The target is a putative acetyltransferase from Alphaproteobacteria, possibly a single domain of the full protein.

Target sequence: MLLPLLRQTTPSDWPGLDTLYGDAFPDEELRPLVKDLLEFDRGILSILAEQEGAICGHVIFTMCPVGDEKAAVAALLGPLAVSPSQQCTGIGTALVREGFEQGKAASASIALVLGDPAYYGRFGFTAERRIDPPFPLPEEWTGAWQSVRLSGDGNAPIGPLQVPAPWDKKTYWQP

Its binding site combines helices, strands and loops. Nonpolar target residues such as Phe25, Leu30, Pro79, Leu114, Trp141, Trp167, Tyr172 and Pro175 lie among the acidic Asp27, Glu28, Asp116 and Glu140. The binder is a 113-residue nanobody (VHH), numbered sequentially rather than by an antibody scheme.

Starting nanobody: QVQLQESGGGLVQAGGSLRLSCAASGNTSNINGYGWYRQAPGKEREFVAAIMLFSFKVYADSVKGRFTISRDNAKNTVYLQMNSLKPEDTAVYYCASRGLEYWGQGTQVTVSS

A model of the two together, with the target as the first chain:
Amino acid sequence: MLLPLLRQTTPSDWPGLDTLYGDAFPDEELRPLVKDLLEFDRGILSILAEQEGAICGHVIFTMCPVGDEKAAVAALLGPLAVSPSQQCTGIGTALVREGFEQGKAASASIALVLGDPAYYGRFGFTAERRIDPPFPLPEEWTGAWQSVRLSGDGNAPIGPLQVPAPWDKKTYWQP
Amino acid sequence: QVQLQESGGGLVQAGGSLRLSCAASGNTSNINGYGWYRQAPGKEREFVAAIMLFSFKVYADSVKGRFTISRDNAKNTVYLQMNSLKPEDTAVYYCASRGLEYWGQGTQVTVSS
């Protein structure tokens, strides 16, 4: 098993990312969100995994302010894509861990995710009660809104998550 | 302008199965998730299941293990496979999408004992 190369995305990576998302999420259309985030660029941490010259994974972390704070203290995880042929080989873990390090280096103190607790719990994510999602979640989804501290100092952020325009759509936060 | 149309409801005996469909038409380019809700006579509408962004699936506790949500992106259709049906599942089932902005007209499911 070869270790994947992790690197920042460039615009020339789009054809490989287009293929990755089509393969990883055949029953939904995520490529417009990914494209909008990459084109937005400001505060967008975009990390891909490459193995044997092929893109096999990708993760985006979006740097977001919380409440009245102007500084982007939160790193919102999403999307996370791994090629179906490479799932369960550690690529997703490597991408999330690298995203945590880059988010921390960019001064985020907390990472957030809306996703399956059974998967994300392995990274220390637990239910988030202090930071509000951009749109109200159905009550049954509250366990899926999760956070993990990236630094142990300072006060935990409280208040609404301030997301950039690509994320600021109900369709991403409600059914 | 999105239209959602449910189908597949009907009368079924307890322990039986039904598969509901919800077909989306119109401007579907910004649809990323679907939800199923239900309303029994004299009750408020309640959440049943959703398929969220990144294909994450969420179920109400009362249906976990019995109902399965899935979708077919090529057909702009979401499904609810309902197994081991109980009289308590009797309700009108509604499909919702695009952040709960659009709702179907509903399909009746009746489970006899």

All structures and binding outcomes here are computed predictions, not measurements. Every mutation is in the nanobody, and each mutant is built on and compared with the current lead, initially the starting sequence.

## Mutant 1

In the Val58Lys mutant, predicted recognition of the target is far poorer. Val58, in CDR2, rests against target Glu140 and Trp141, whereas the mutant cannot be placed with confidence. Lysine might seem a natural partner for the glutamate, but nonpolar contact with the tryptophan probably matters more. The starting design remains the current lead.

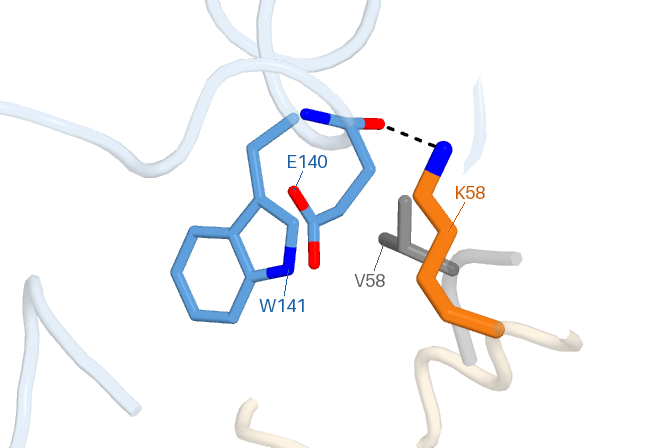
Val58Lys beside target Glu140 and Trp141, with the old side chain in gray, the new one in orange and target residues in blue. Only one of the repeated predictions is pictured each time, with dashes for its possible hydrogen bonds; the text counts only contacts that most of the models share.

## Mutant 2

With Tyr34Trp + Met52Leu + Phe56Leu + Val58Leu, predicted affinity improves. In CDR2, residue 52 keeps target Trp141 and trades Leu114 for Pro175. Residue 56 picks up Leu114 and keeps Gly115 and Asp116, while releasing Pro117 and Ala144. Leu58 holds Trp141 but leaves Glu140, and CDR1 residue 34 only grazes Pro175 in either form.

The leucines may fit this largely nonpolar patch better, though no single mutation can take the credit. All four carry forward into the current lead.

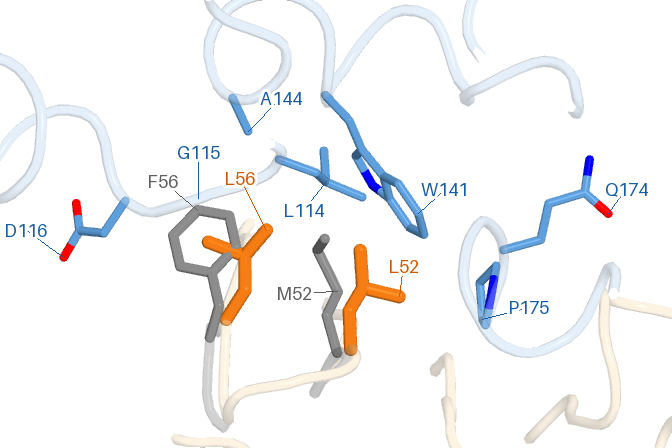
Phe56Leu and Met52Leu among target Leu114, Gly115, Asp116, Trp141 and Pro175.

## Mutant 3

Asn32His makes predicted binding stronger. Both versions of this CDR1 residue lie against target Thr171 and Tyr172 and form a backbone hydrogen bond to Thr171. The histidine ring may cover that surface better, but the unchanged contacts do not explain the gain. His32 joins the current lead.

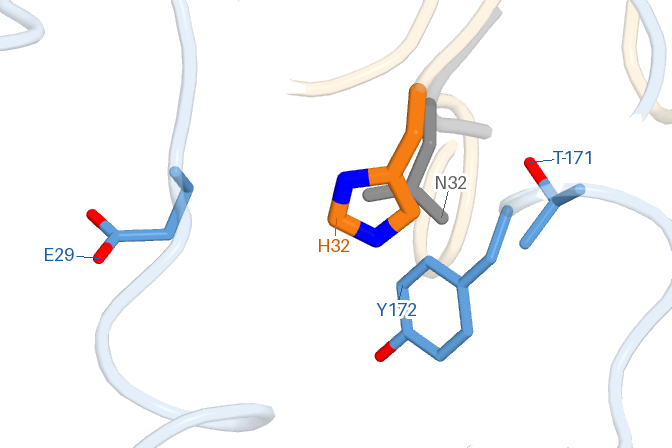
Asn32His near target Glu29, Thr171 and Tyr172.

## Mutant 4

Arg98Gly + Glu101Asp is expected to strengthen binding. In CDR3, Glu101 has no consistent target contact, but Asp101 forms a salt bridge with target Lys170. Residue 98 stays at the fringe of the interface. Nanobody Asn30 and His32 lose backbone hydrogen bonds to target Thr171, and Ser55 loses its side-chain bond to target Glu28.

The new charge pair plausibly outweighs these losses, perhaps helped by removing a positive arginine from near the lysine. Both mutations enter the current lead.

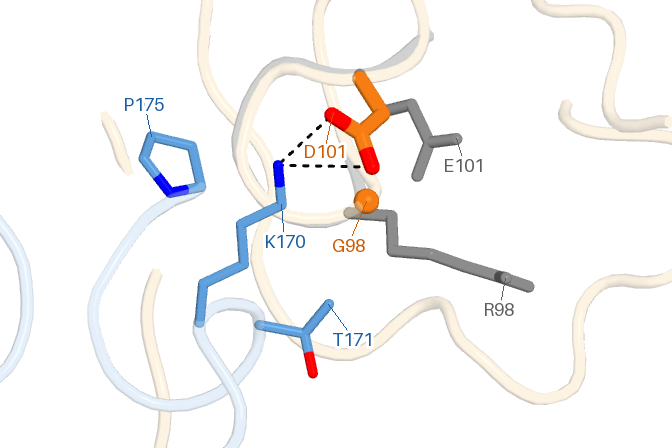
Arg98Gly and Glu101Asp near target Lys170, Thr171 and Pro175.

## Mutant 5

In the Ala50Ser + Leu100Gly mutant, modelled recognition is poorer. Ser50, in CDR2, keeps alanine's contact with target Trp141 and adds a hydrogen bond to it. Gly100, in CDR3, retains the backbone bond to target Pro175 but has no side chain to lay against it. Nanobody Phe47 and Phe54 also lose target Trp141 and Phe25, respectively. The extra polar contact apparently cannot offset the lost packing, and neither mutation is kept.

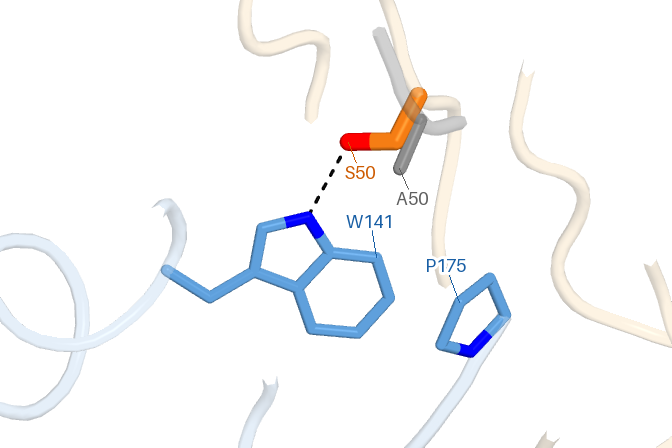
Ala50Ser beside target Trp141 and Pro175.

## Mutant 6

With Phe54Tyr + Leu100Phe, predicted affinity is roughly maintained. Phe54, in CDR2, occupies a hydrophobic pocket of target Phe25, Leu30, Leu33, Gly78, Pro79 and Trp167. Tyrosine keeps the backbone hydrogen bond to target Glu28 but loses Phe25, Leu33 and Trp167. Meanwhile, Phe100 extends beyond target Pro175 to Pro138 and Gln174. A loss at one position may cancel a gain at the other, although neither is tested alone. The current lead stands.

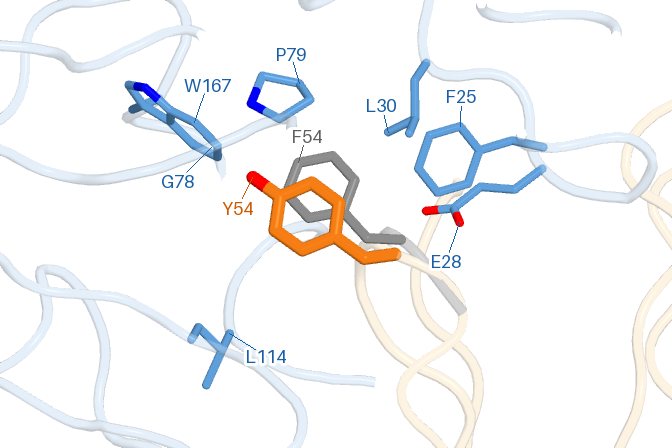
Phe54Tyr among target Phe25, Glu28, Leu30, Gly78, Pro79 and Trp167.

## Mutant 7

Phe54Glu makes predicted binding much weaker. The phenyl ring's extensive pocket contacts give way to a complex with no reliable orientation. A carboxylate is costly to bury among nonpolar groups, and nearby target Asp27 and Glu28 could also repel it. Phe54 stays.

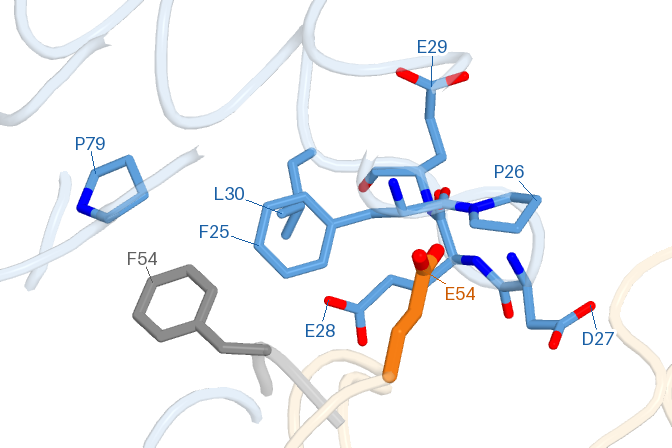
Phe54Glu overlaid on the current lead's pose, near target Phe25, Asp27, Glu28, Leu30 and Pro79.

## Mutant 8

Leu52Met is expected to leave binding about the same. Methionine, the starting residue here, keeps leucine's contacts with target Trp141 and Pro175 and also reaches Trp173 and Gln174. Either medium-sized hydrophobic side chain seems to serve, which suggests that the gain in mutant 2 owes more to its other mutations. The current lead retains Leu52.

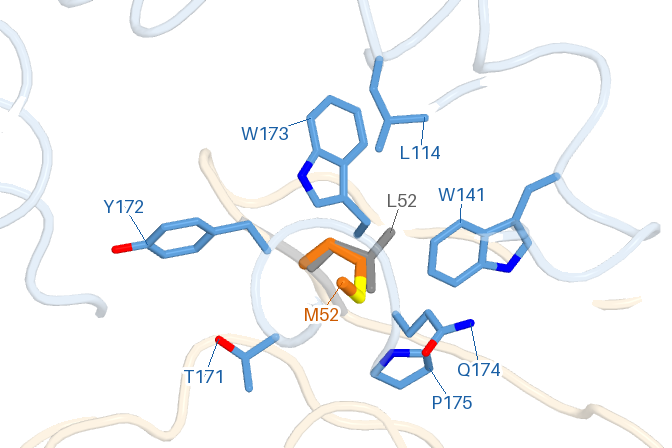
Leu52Met near target Trp141, Trp173, Gln174 and Pro175.

## Mutant 9

In the Gly33Lys + Ser55Asn + Gly98Ile + Asp101Gly mutant, computed recognition is far poorer, and no dependable binding mode emerges. In the current lead, Gly33 of CDR1 and Gly98 of CDR3 skim target Thr171 and Pro175, so added bulk may crowd that surface. Gly101 cannot pair with target Lys170, and Asn55 replaces a serine whose backbone bonds to target Glu28. These possible causes cannot be separated, and the set is dropped.

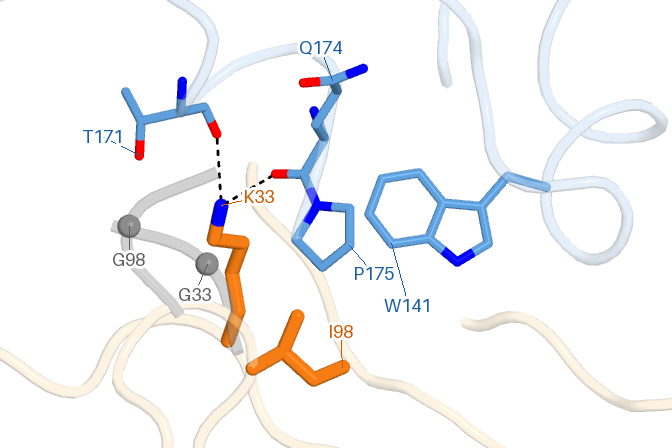
Gly33Lys and Gly98Ile near target Trp141, Thr171, Gln174 and Pro175.

## Mutant 10

With Phe54Lys, predicted affinity worsens sharply. Where phenylalanine fills the pocket around target Leu30 and Pro79, lysine yields no trustworthy complex, despite the acidic residues nearby. Since glutamate fares similarly, the likely problem is exchanging a hydrophobic ring for a charge of either sign. The current lead is unchanged.

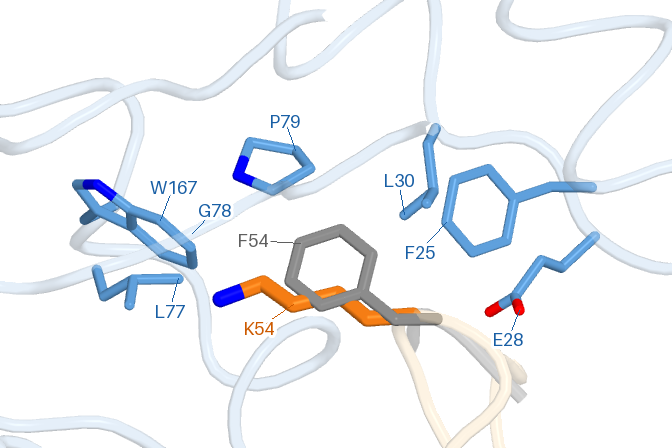
Phe54Lys among target Phe25, Glu28, Leu30, Pro79 and Trp167.

## Mutant 11

Gly35Ser + Gly99Trp makes modelled binding much weaker. CDR1 residue 35 remains marginal to the interface. In CDR3, Trp99 preserves glycine's backbone bond to target Pro175, adds packing with Phe135, Pro136, Lys170 and Gln174, and hydrogen bonds to the last two.

Elsewhere, however, framework Arg71 loses its salt bridge with target Glu28, and nanobody Asp72 approaches the like-charged target Asp27. The bulky ring may gain local contacts at the expense of the overall fit. Both glycines are retained.

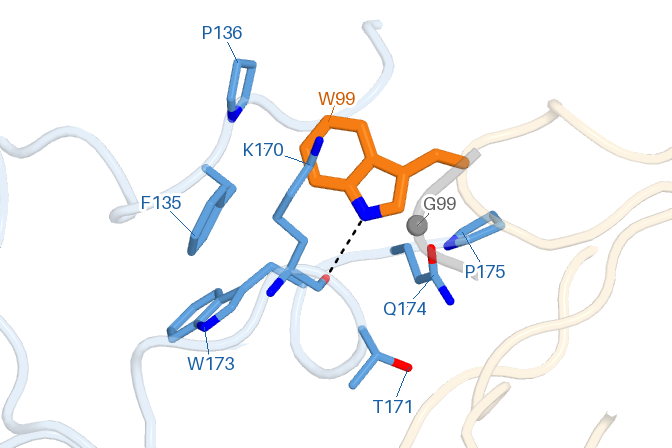
Gly99Trp near target Phe135, Pro136, Lys170, Gln174 and Pro175.

## Mutant 12

Gly33Ala + Leu53Val + Ser97Arg + Gly99Leu is expected to weaken binding greatly. Ala33 gains contact with target Trp141, and CDR3 Arg97 with Pro175. In CDR2, the shorter Val53 keeps target Tyr172 but no longer reaches Leu30 or Trp167. Leu99 touches target Pro136, Pro138 and Gln174 but gives up the backbone bond to Pro175. The lost hydrophobic reach and backbone pairing are both plausible causes. None of these mutations carries forward.

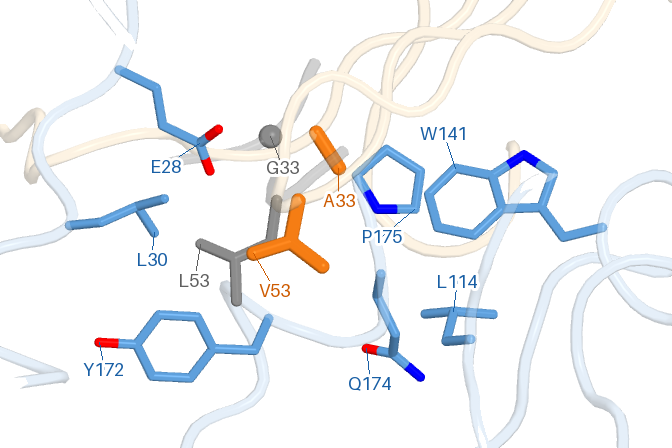
Leu53Val and Gly33Ala near target Leu30, Trp141, Tyr172 and Pro175.

## Mutant 13

In the Trp34Tyr + Leu52Phe + Leu53Phe + Phe54Leu mutant, predicted recognition is far poorer. Residue 34 still only brushes the target. Phe52 spreads onto target Leu114 and Tyr172 through Gln174, while Phe53 trades Trp167 for Leu33. Of the pocket residues, Leu54 retains just Leu30 and Pro79. CDR2 remains hydrophobic, so shape probably matters too, with larger neighbors unable to compensate for an underfilled pocket. The current lead stays.

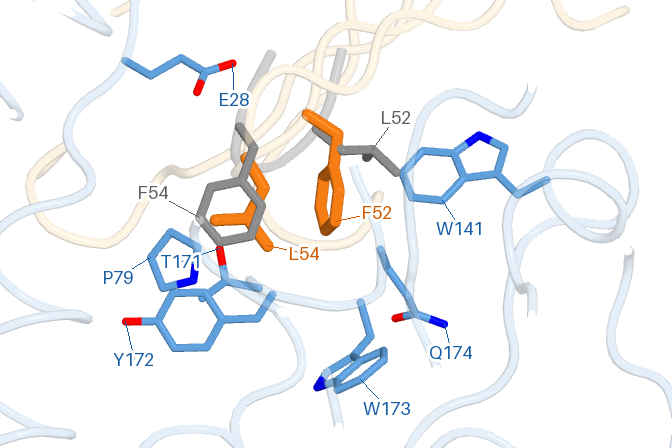
Phe54Leu and Leu52Phe near target Glu28, Pro79, Trp141 and Tyr172.

## Mutant 14

With Gly35Tyr + Ala50Val + Ser55Asn + Leu56Asn, computed affinity falls steeply, and the nanobody's placement becomes uncertain. Tyr35 and Val50 add bulk where small residues adjoin target Pro175 and Trp141, respectively. Asn56 substitutes a polar amide for the leucine lying on target Leu114, Gly115 and Asp116, and Asn55 alters the residue bonded to target Glu28. Crowding or lost hydrophobic contact could be responsible. The set is discarded.

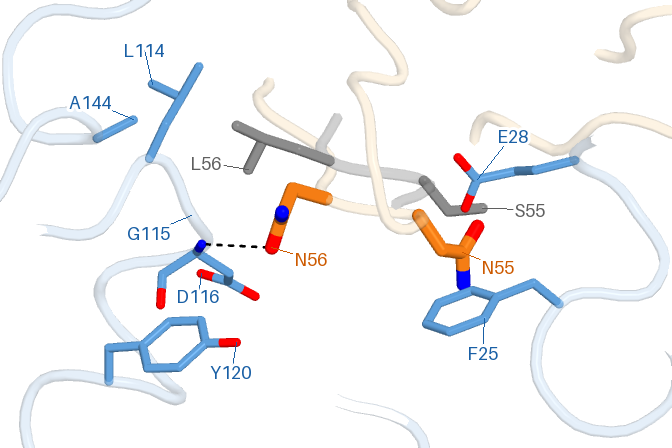
Leu56Asn and Ser55Asn near target Glu28, Leu114, Gly115 and Asp116.

## Mutant 15

Leu52Met + Leu53Lys + Ser55Asp + Gly99Tyr makes predicted binding much weaker, and the nanobody shifts on the target. Met52 makes the same contacts as when tried alone, so it is an unlikely cause. Lys53 abandons target Leu30, Trp167 and Tyr172 for Thr171, while Asp55 puts a negative charge beside target Glu28. Tyr99 hydrogen bonds to target Pro136 and Gln174 but loses the backbone bond to Pro175. Misplaced charges and a disturbed CDR3 may both contribute, and the current lead is kept.

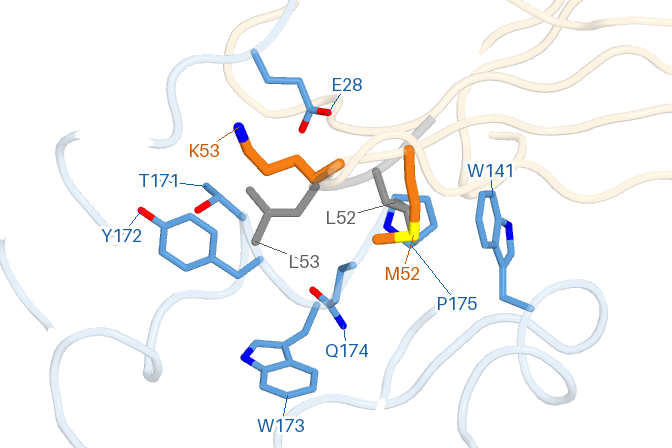
Leu52Met and Leu53Lys near target Trp141, Thr171, Tyr172 and Pro175.

## Mutant 16

Ser97Leu + Gly99Asp is expected to weaken binding. Leu97, like serine, scarcely meets target Pro175. Asp99 keeps the backbone bond to that proline and touches target Lys170, but forms no salt bridge. Nanobody Leu52 and Leu56 lose target Pro175 and Leu114, respectively, and nanobody Asp72 nears target Asp27. The cost may therefore come from a looser fit elsewhere. Neither mutation is adopted.

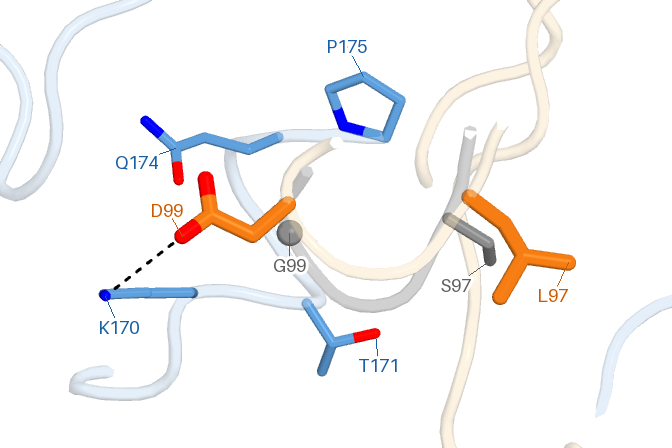
Gly99Asp and Ser97Leu near target Lys170, Thr171, Gln174 and Pro175.

## What the predictions favor

The best design is mutant 4, which carries Asn32His + Tyr34Trp + Met52Leu + Phe56Leu + Val58Leu + Arg98Gly + Glu101Asp. Its interface is modelled with confidence, and its predicted binding is far better than the starting nanobody's.

Final nanobody: QVQLQESGGGLVQAGGSLRLSCAASGNTSNIHGWGWYRQAPGKEREFVAAILLFSLKLYADSVKGRFTISRDNAKNTVYLQMNSLKPEDTAVYYCASGGLDYWGQGTQVTVSS

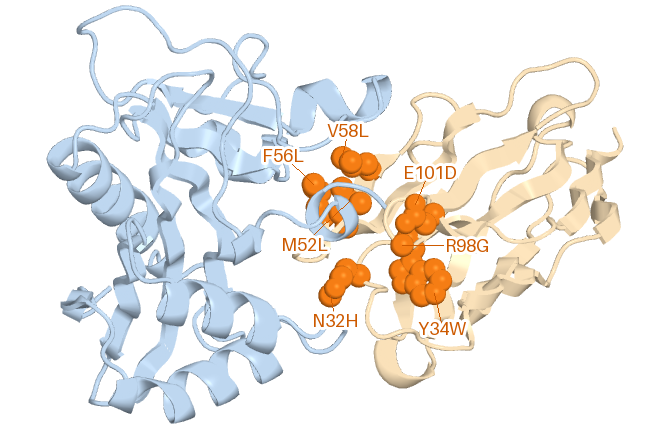
The final complex, with the target in pale blue, the nanobody in pale orange and side chains that differ from the start as orange spheres.

The predictions favor a hydrophobic CDR2 of the right shape. Phe54 fills the target pocket around Phe25, Leu30 and Pro79, and Leu53 spans target Leu30, Trp167 and Tyr172. Leucine or methionine suits position 52, with Ala50 and Leu58 alongside on target Trp141 and Leu56 on target Leu114.

Around this core, they favor His32 against target Thr171 and Tyr172, and salt bridges from Arg71 to target Glu28 and from Asp101 to target Lys170. In CDR3, Gly99 and Leu100 bond through their backbones to target Pro175, which the leucine side chain also covers.

The clearest things to avoid are a charge of either sign at nanobody position 54 and lysine at 58. Evidence from combined mutations also argues against shortening or charging residue 53, placing an acid at 55, and enlarging Gly33, Gly35 or Gly99. Extra contacts do not reliably improve predicted binding when they come at the cost of the existing fit.